Revising a minibinder against ubiquitin-conjugating enzyme E2 C

The target was ubiquitin-conjugating enzyme E2 C from Osteoglossocephalai.

Target sequence: MASQNMDPEAASSTAALKGNETGGSAAKGSVTKRLQQELMTLMMSGDKGISAFPESDNLFKWIGTIDGAQGTVYEGLRYKLSFEFPSGYPYKAPRVKFITHCFHPNVDDQGFICLDILKDKWSALYDVRSILLSIQSLLGEPNNESPLNTTAAGLWDNQEAFKAHLMSAYEN

Starting minibinder sequence: MPFFDFDDDETMAELFRKLLELQRRFGNSEEFREILREVYDEVREEFDDDDEDAFFRAYLIKILRRFDERQ

In silico complex, binder last:
């Protein structure tokens, strides 16, 4: 099974050259069309453990939900996330953060997430579904080399201690 | 009485709120997702033009009406 790993910079450059618009309504219309397509697909697909939906009539702000994966300390827990889409979406990554407090090495106390696909590894081929799945995977496989939460990173090697702290923080 | 009481003057915010409630209550049902797919195909046939906003609005409204018919 082969995966497509498009170079985000090459994909972004190609799309940007086709766009050649700065803040115009045509650029907003293209983002709106993309987000409407993503919403319809998400509603019809029925992915278990993830979902996302606009918060209101503002299609550029969504609420996502992630269930912790089975086999991880997050199993049985549910997290809400906010998505804010820039006018350059999908060639610019959305701003994504946890609303539900998430005790995790790569999540800070404001809910911001250290994940490369949300930053310098973003590709226009990613979408809301890809982001939710990637964050769900991150919950069980943190990057402990450069943590945003050193307490969580320090506890990760002792999963029982980590889970005790996690459950206490989640319930409070 | 219909499960949802709405008219042509509904704002997109009101439509999204009603769809969010429907998704919250029935979103785990494969039967509900089948309704979403059926409505998509029907509205696509009815809107063979490039007005994406009208298509999307019609899709949302028809989902709500189809669910009311099934209730």
């Amino acid at each position: 099974m082969a995966s497509q790993n498009m170079d985000p910079e090459a994909a972004s450059s190609t799309a940007a050259l086709k766009g050649n618009e700065t803040g115009g309504s045509a650029a907003k219309g293209s983002v709106t069309k993309r987000l409407q397509q993503e919403l319809m697909t998400l509603m019809m697909s029925g992915d278990k453990g993830i979902s996302a939906f606009p918060e209101s009539d503002n299609l550029f702000k969504w609420i996502g939900t992630i269930d912790g994966a089975q086999g991880t300390v997050y199993e049985g827990l549910r997290y809400k996330l906010s998505f804010e889409f820039p006018s350059g979406y999908p060639y610019k990554a959305p701003r994504v953060k946890f609303i539900t407090h998430c005790f995790h090495p790569n999540v800070d106390d404001q809910g911001f997430i250290c994940l490369d696909i949300l930053k310098d590894k973003w590709s226009a081929l990613y979408d809301v579904r890809s982001i939710l799945l990637s964050i769900q995977s991150l919950l069980g496989e943190p990057n402990n080399e450069s943590p945003l939460n050193t307490t969580a990173a320090g506890l990760w090697d002792n999963q029982e201690a980590f889970k005790a702290h996690l459950m206490s923080a989640y319930e409070n | 009485m219909p499960f949802f009481d709405f008219d042509d003057d509904e704002t997109m915010a009101e439509l999204f709120r009603k769809l969010l409630e429907l998704q919250r209550r029935f979103g785990n049902s494969e039967e509900f997702r089948e309704i979403l797919r059926e409505v998509y195909d029907e509205v696509r046939e009815e809107f063979d033009d490039d007005d994406e906003d009208a298509f999307f609005r019609a899709y949302l409204i028809k989902i709500l009406r189809r669910f009311d018919e099934r209730q």

All structures and effects on binding described here were computed, and none has been tested in an experiment.

The first trial made the mutations F16V, R33Y and Y59I. Of the two designs, the incumbent (the best so far, here the starting design) and the variant, the incumbent was predicted to be the far better binder. In it, F16 on the binder's first helix lay against target P54, S56 and D57, R33 on the second helix against target M44 and G46, and Y59 on the third against target M40. The variant could not be placed on the target with confidence, so its contacts were unknown. Trading two aromatic rings for smaller, branched side chains may have left gaps.

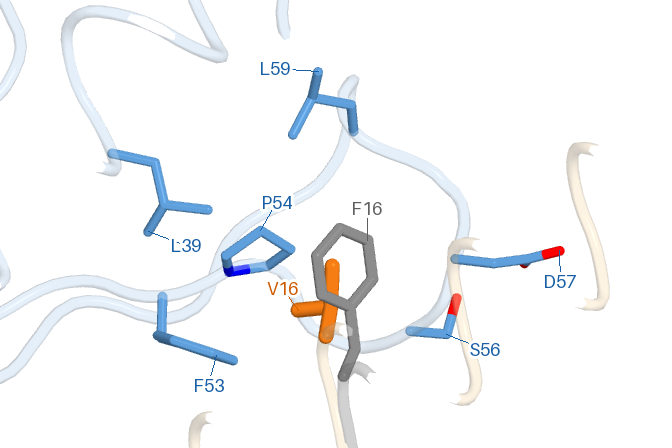
F16V laid onto the incumbent's pose near target F53, P54, S56 and D57, with the old side chain gray, the new one orange and target residues blue. The close-ups each come from a single predicted structure, whose polar contacts are dashed; some don't hold up in repeat predictions, and the text doesn't count them.

The next trial combined R37K, E52H and F55H, and the predicted grip on the target was far looser than before. Binder R37 had packed on target M44 and hydrogen-bonded to its backbone, while binder E52 had rested on target K33 and binder F55 on target M40. No reliable pose emerged. Lysine keeps arginine's charge but has less reach, and histidine is a more polar partner for methionine than phenylalanine is, so either could have contributed.

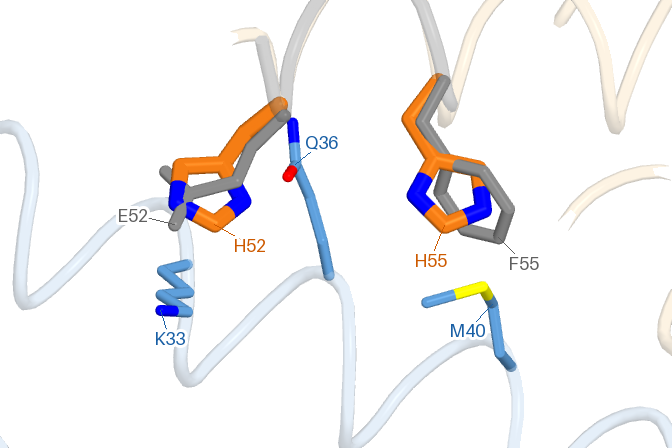
E52H and F55H laid onto the incumbent's pose, with target K33, Q36 and M40.

With Y40F and F55Y, the binder was expected to bind far worse. Both original rings had packed on target M40, and binder Y40 also reached target M44. These mutations merely removed a hydroxyl from one ring and added one to another, yet the complex could no longer be modeled with confidence. The old contacts do not explain so large a loss.

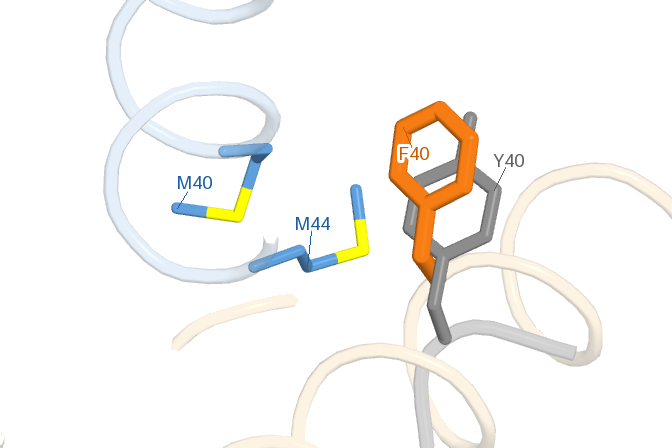
Y40F beside target M40 and M44.

Between the incumbent and a variant carrying L36D, F55M and Y59R, the prediction strongly favored the incumbent. Binder L36, on the second helix, had packed on target M43, and binder F55 and Y59 on target M40. The variant had no dependable pose. Methionine offers a flexible, nonpolar surface, and putting two charged groups against these methionines while removing aromatic rings probably made a poor match.

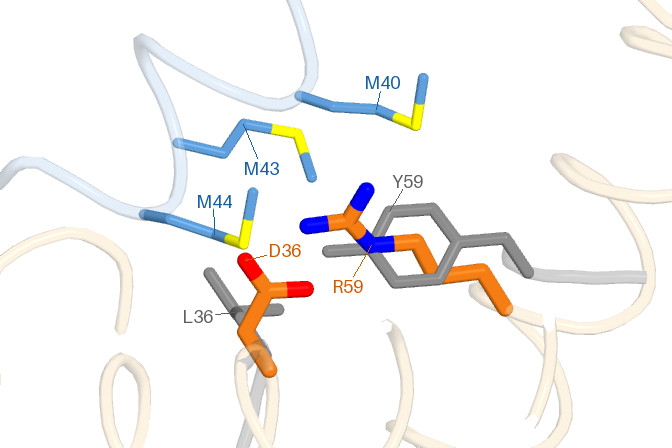
Y59R and L36D laid onto the incumbent's pose, with target M40, M43 and M44.

The L36W and F56I variant had a much looser computed grip. In the incumbent, F56 on the binder's third helix spanned target Q36, L39 and M40, and binder L36 met target M43. Both replacements were hydrophobic, but the variant's placement was uncertain. Shape may have mattered as well as oiliness, since tryptophan needs more room than leucine and isoleucine covers less surface than phenylalanine.

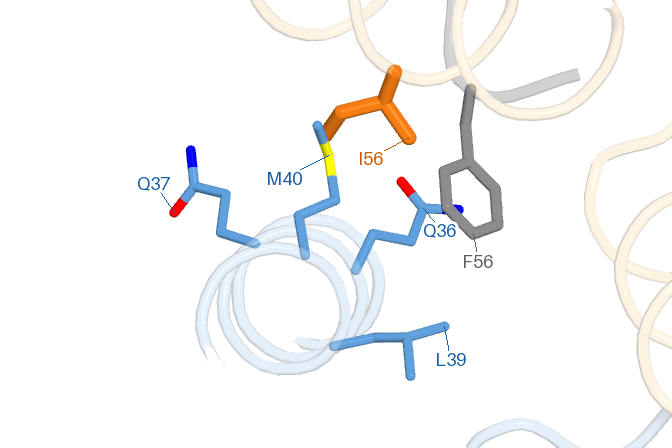
F56I beside target Q36, Q37, L39 and M40.

Making L36N and F55N was predicted to worsen binding. Binder N36 still packed on target M43, as the leucine had, and added a hydrogen bond to its backbone. Binder F32 also came to rest on that methionine. Binder N55, however, made no lasting contact where the phenylalanine had covered target M40. The new contacts apparently did not repay the lost nonpolar packing, a reminder that gaining a hydrogen bond need not improve a design.

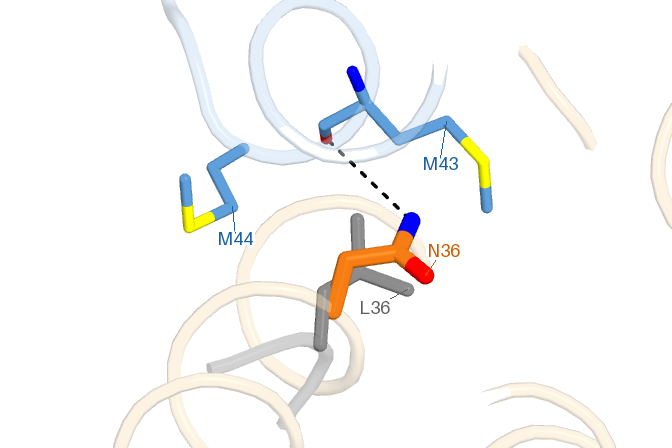
L36N beside target M43 and M44.

Set against the F16K and E52K variant, the incumbent was by far the better predicted binder. The variant yielded no trustworthy pose. A lysine at binder position 16 might seem a natural partner for target D57, but it gave up the ring that had lain along target P54, S56 and D57. The lysine at binder position 52 also put a positive charge where glutamate had met target K33, which may have been repulsive.

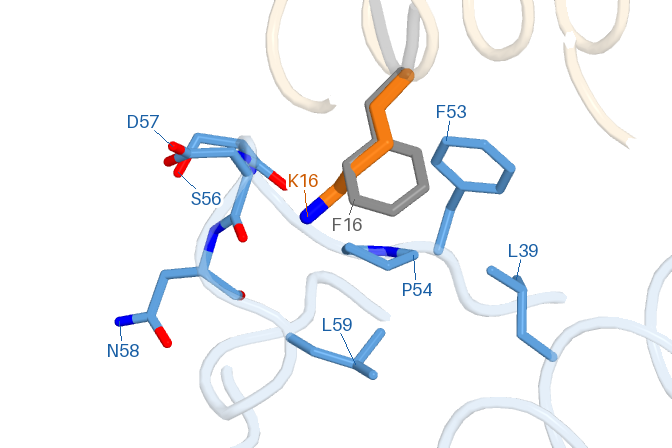
F16K laid onto the incumbent's pose, with target F53, P54, S56, D57 and L59.

After L36P, F55E and F56Y, the modeled grip was far looser, and the binder had no well-defined position on the target. The original residues had together covered target Q36, L39, M40 and M43. Proline within a helix removes a backbone hydrogen bond and may have distorted the binder's second helix. Glutamate and the tyrosine hydroxyl brought polar groups to a largely nonpolar patch.

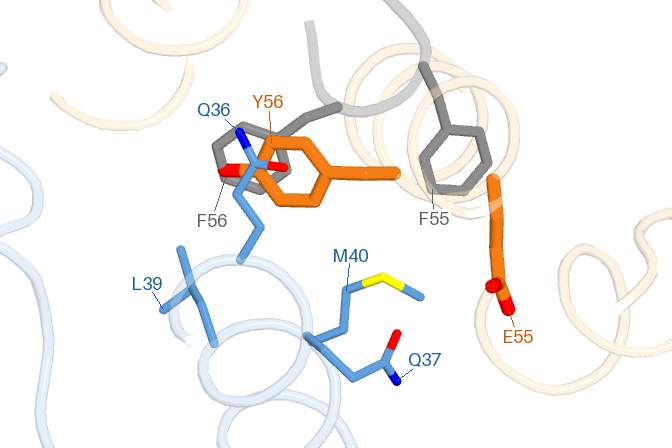
F56Y and F55E beside target Q36, L39 and M40.

A binder with Y40M and I63Y was expected to bind much worse. Binder Y40 had lain across target M40 and M44, whereas I63, on the binder's third helix, only grazed target M43. The variant's contacts could not be established. Both replacements of Y40 had now appeared in losing designs, consistent with a preference for tyrosine there, although each came with another mutation that could have done the damage.

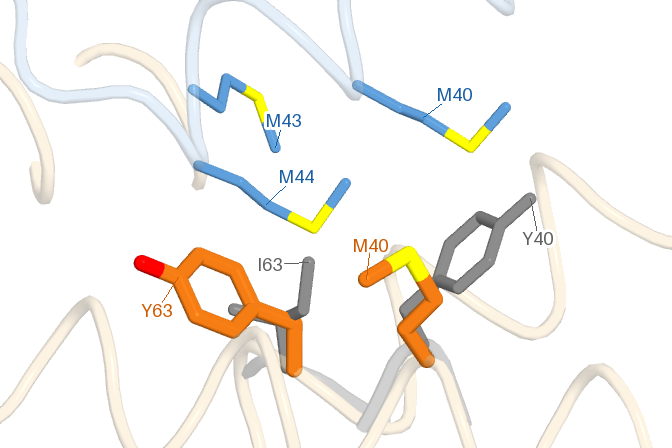
Y40M and I63Y laid onto the incumbent's pose, with target M40, M43 and M44.

When E52W, F56K and Y59I were compared with the incumbent, the incumbent was the better predicted binder by a wide margin. All three mutations fell on the binder's third helix, at positions that had touched target K33, Q36, L39 and M40. No convincing pose was found. A charged lysine in place of the ring on target L39 and M40 was a plausible cause, and the smaller isoleucine may have exposed more of that methionine.

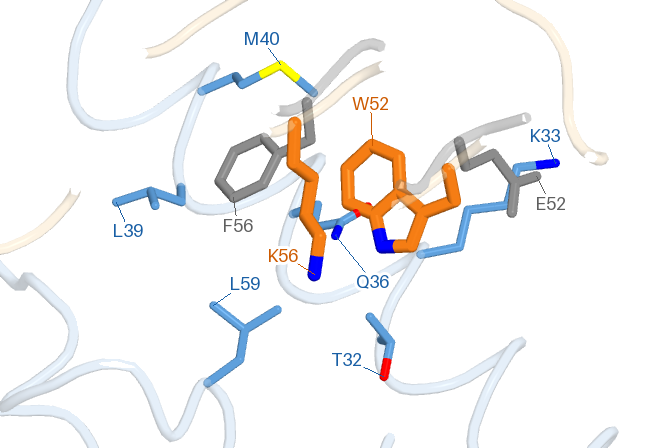
E52W and F56K laid onto the incumbent's pose, with target K33, Q36, L39 and M40.

The variant with R37I, E52Y and F56Y had a far weaker predicted hold, and its pose was unresolved. Isoleucine's side chain cannot make the hydrogen bond that binder R37 had donated to the backbone of target M44. Tyrosine removed the negative charge beside target K33, and the other tyrosine added a hydroxyl to the ring lying on target L39 and M40. Their separate costs could not be told apart.

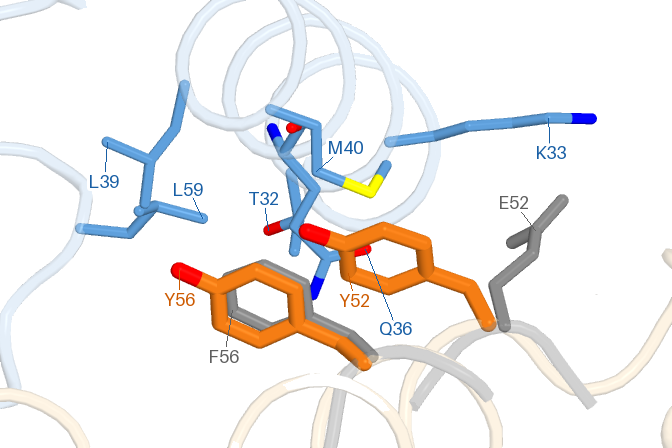
E52Y and F56Y laid onto the incumbent's pose, with target K33, Q36, L39 and M40.

Introducing L19F, R37Y and D53L was computed to make binding far worse. L19, on the binder's first helix, had packed on target F53, and D53, on its third, had only brushed target T32 and Q36. The variant could not be positioned reliably. The larger ring may have crowded target F53, and tyrosine may have been unable to reproduce the way binder R37 both lay along target M44 and bonded to its backbone.

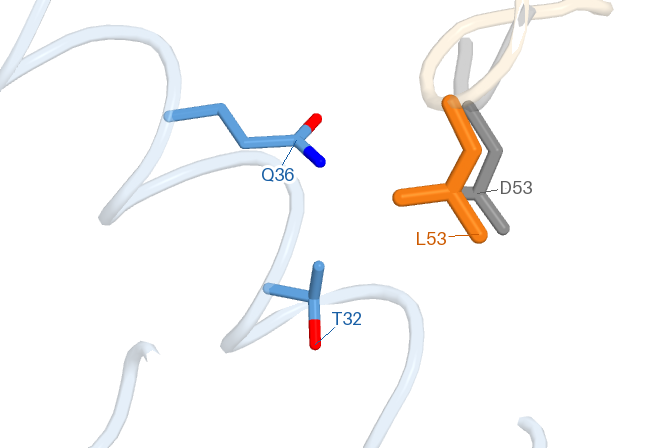
D53L laid onto the incumbent's pose, with target T32 and Q36.

Of the incumbent and the L20F and L36D variant, the incumbent was again much the better binder in the prediction. Binder L20 had packed on target F53, and binder L36 on target M43. Without a credible pose, there was no sign of whether the two phenylalanines could stack. Aspartate was the likelier culprit on chemical grounds, since burying a charge against methionine is costly, but neither mutation was tried alone.

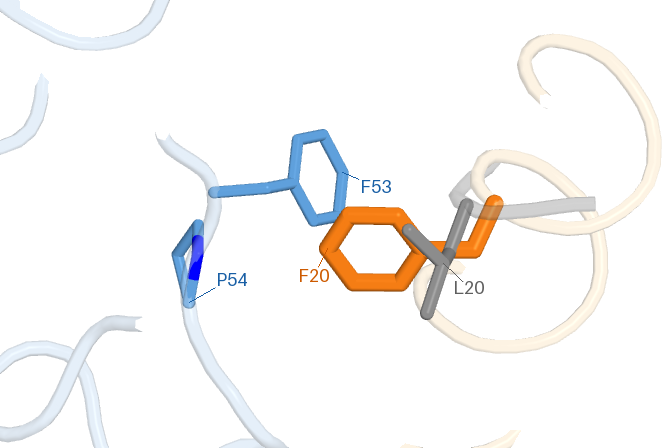
L20F laid onto the incumbent's pose, with target F53 and P54.

With R37F, E52Q and I63M, the expected grip was much looser and the binding arrangement uncertain. Phenylalanine removed the side-chain hydrogen bond to the backbone of target M44, glutamine neutralized the charge beside target K33, and methionine replaced a residue that scarcely reached target M43. Lysine, isoleucine, tyrosine and phenylalanine had all now stood in for binder R37 in losing designs, suggesting that arginine's length and hydrogen-bonding tip suited this spot.

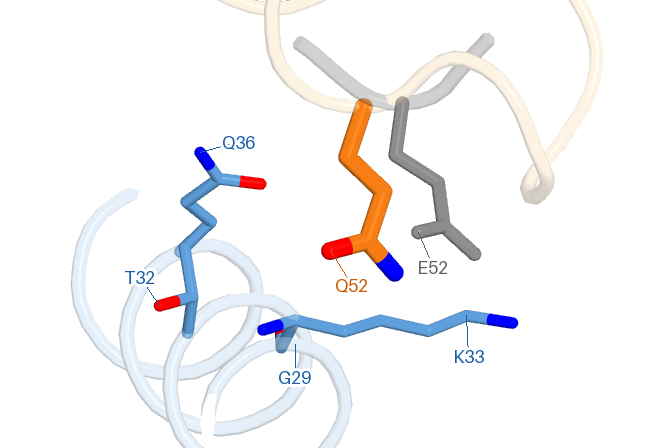
E52Q laid onto the incumbent's pose, with target T32, K33 and Q36.

With A13P and R24T, both in the first helix, the binder was predicted to bind better, and this variant became the incumbent. Binder P13 packed on target D57 just as the alanine had, and position 24 had no persistent target contact as either arginine or threonine. These contacts do not explain the gain. Proline can be tolerated near the start of a helix and may have subtly changed how this one sat, but the credit belongs to the pair.

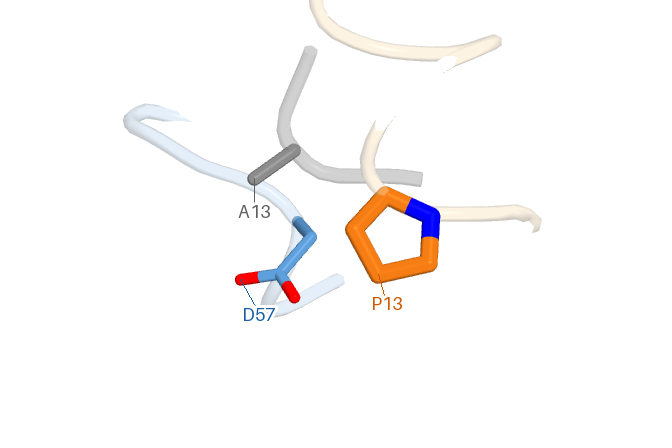
A13P beside target D57.

Between the new incumbent and its F16Q and F55G variant, the incumbent was the far better predicted binder. Binder F16, which in this incumbent packed on target L59, gave way to a glutamine that only skimmed target F53, S56 and D57. Glycine at binder position 55 lost the contact with target M40 and may also have loosened the helix. Binder Q23 and F32 picked up contacts with target M43, but these apparently could not make up for two missing rings.

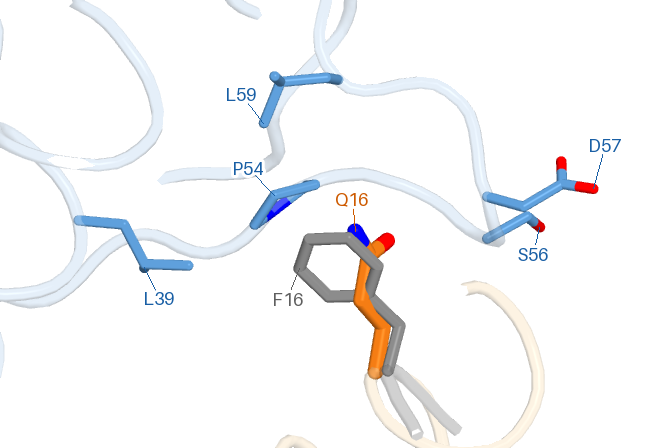
F16Q beside target P54, S56, D57 and L59.

Adding L20R, D49E and E52M to the incumbent gave a tighter predicted grip, and all three were kept. Binder E52 had by now only a glancing contact with target Q36, whereas M52 packed on target K33, Q36, Q37 and M40. Binder R20 preserved the leucine's contact with target F53, and E49, in a binder loop, just reached target Q37, where the aspartate had made no stable contact. Elsewhere, binder D53 gained a hydrogen bond to target Q36, binder Q23 packed on target M43, and binder F56 on target L39.

The methionine was the most visible change and a plausible source of the gain, though it was not isolated. Its flexible, uncharged chain could lie along the nonpolar stems of the target's lysine and glutamines. Histidine, lysine, tryptophan, tyrosine and glutamine at this position may have been too polar or bulky, or may simply have been dragged down by their companion mutations.

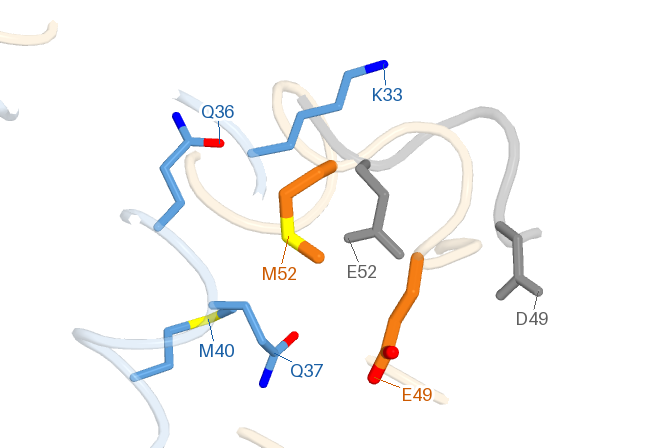
E52M and D49E beside target K33, Q36, Q37 and M40.

This design was the overall best, carrying A13P, L20R, R24T, D49E and E52M. It was predicted to bind far better than the starting design, with a confidently modeled interface.

Final sequence: MPFFDFDDDETMPELFRKLRELQTRFGNSEEFREILREVYDEVREEFDEDDMDAFFRAYLIKILRRFDERQ

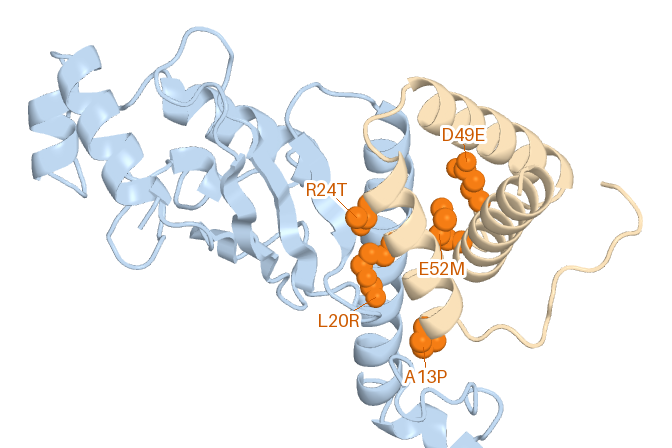
The final complex, with the target pale blue, the binder pale orange and the side chains that differ from the start shown as orange spheres.

For this target, the predictions favor nonpolar cover over its helical M40, M43 and M44. On the binder, that means aromatic rings at Y40, F55, F56 and Y59 around target M40, leucine at position 36 against target M43, and arginine at position 37 to bond to the backbone of target M44, with binder R33 alongside. Toward target K33, Q36 and Q37, they favor a flexible methionine at binder position 52, with binder D53 bonding to target Q36. The patch from target F53 to L59 is best met by binder F16, supported by P13, L19, R20 and Q23.

The predictions disfavor shrinking the binder's interface rings, putting charged or small polar side chains at positions 16, 36, 55 and 56, and replacing R37, while even adding or removing a ring hydroxyl calls for caution. Because every trial changed several residues, these preferences are inferences from combinations.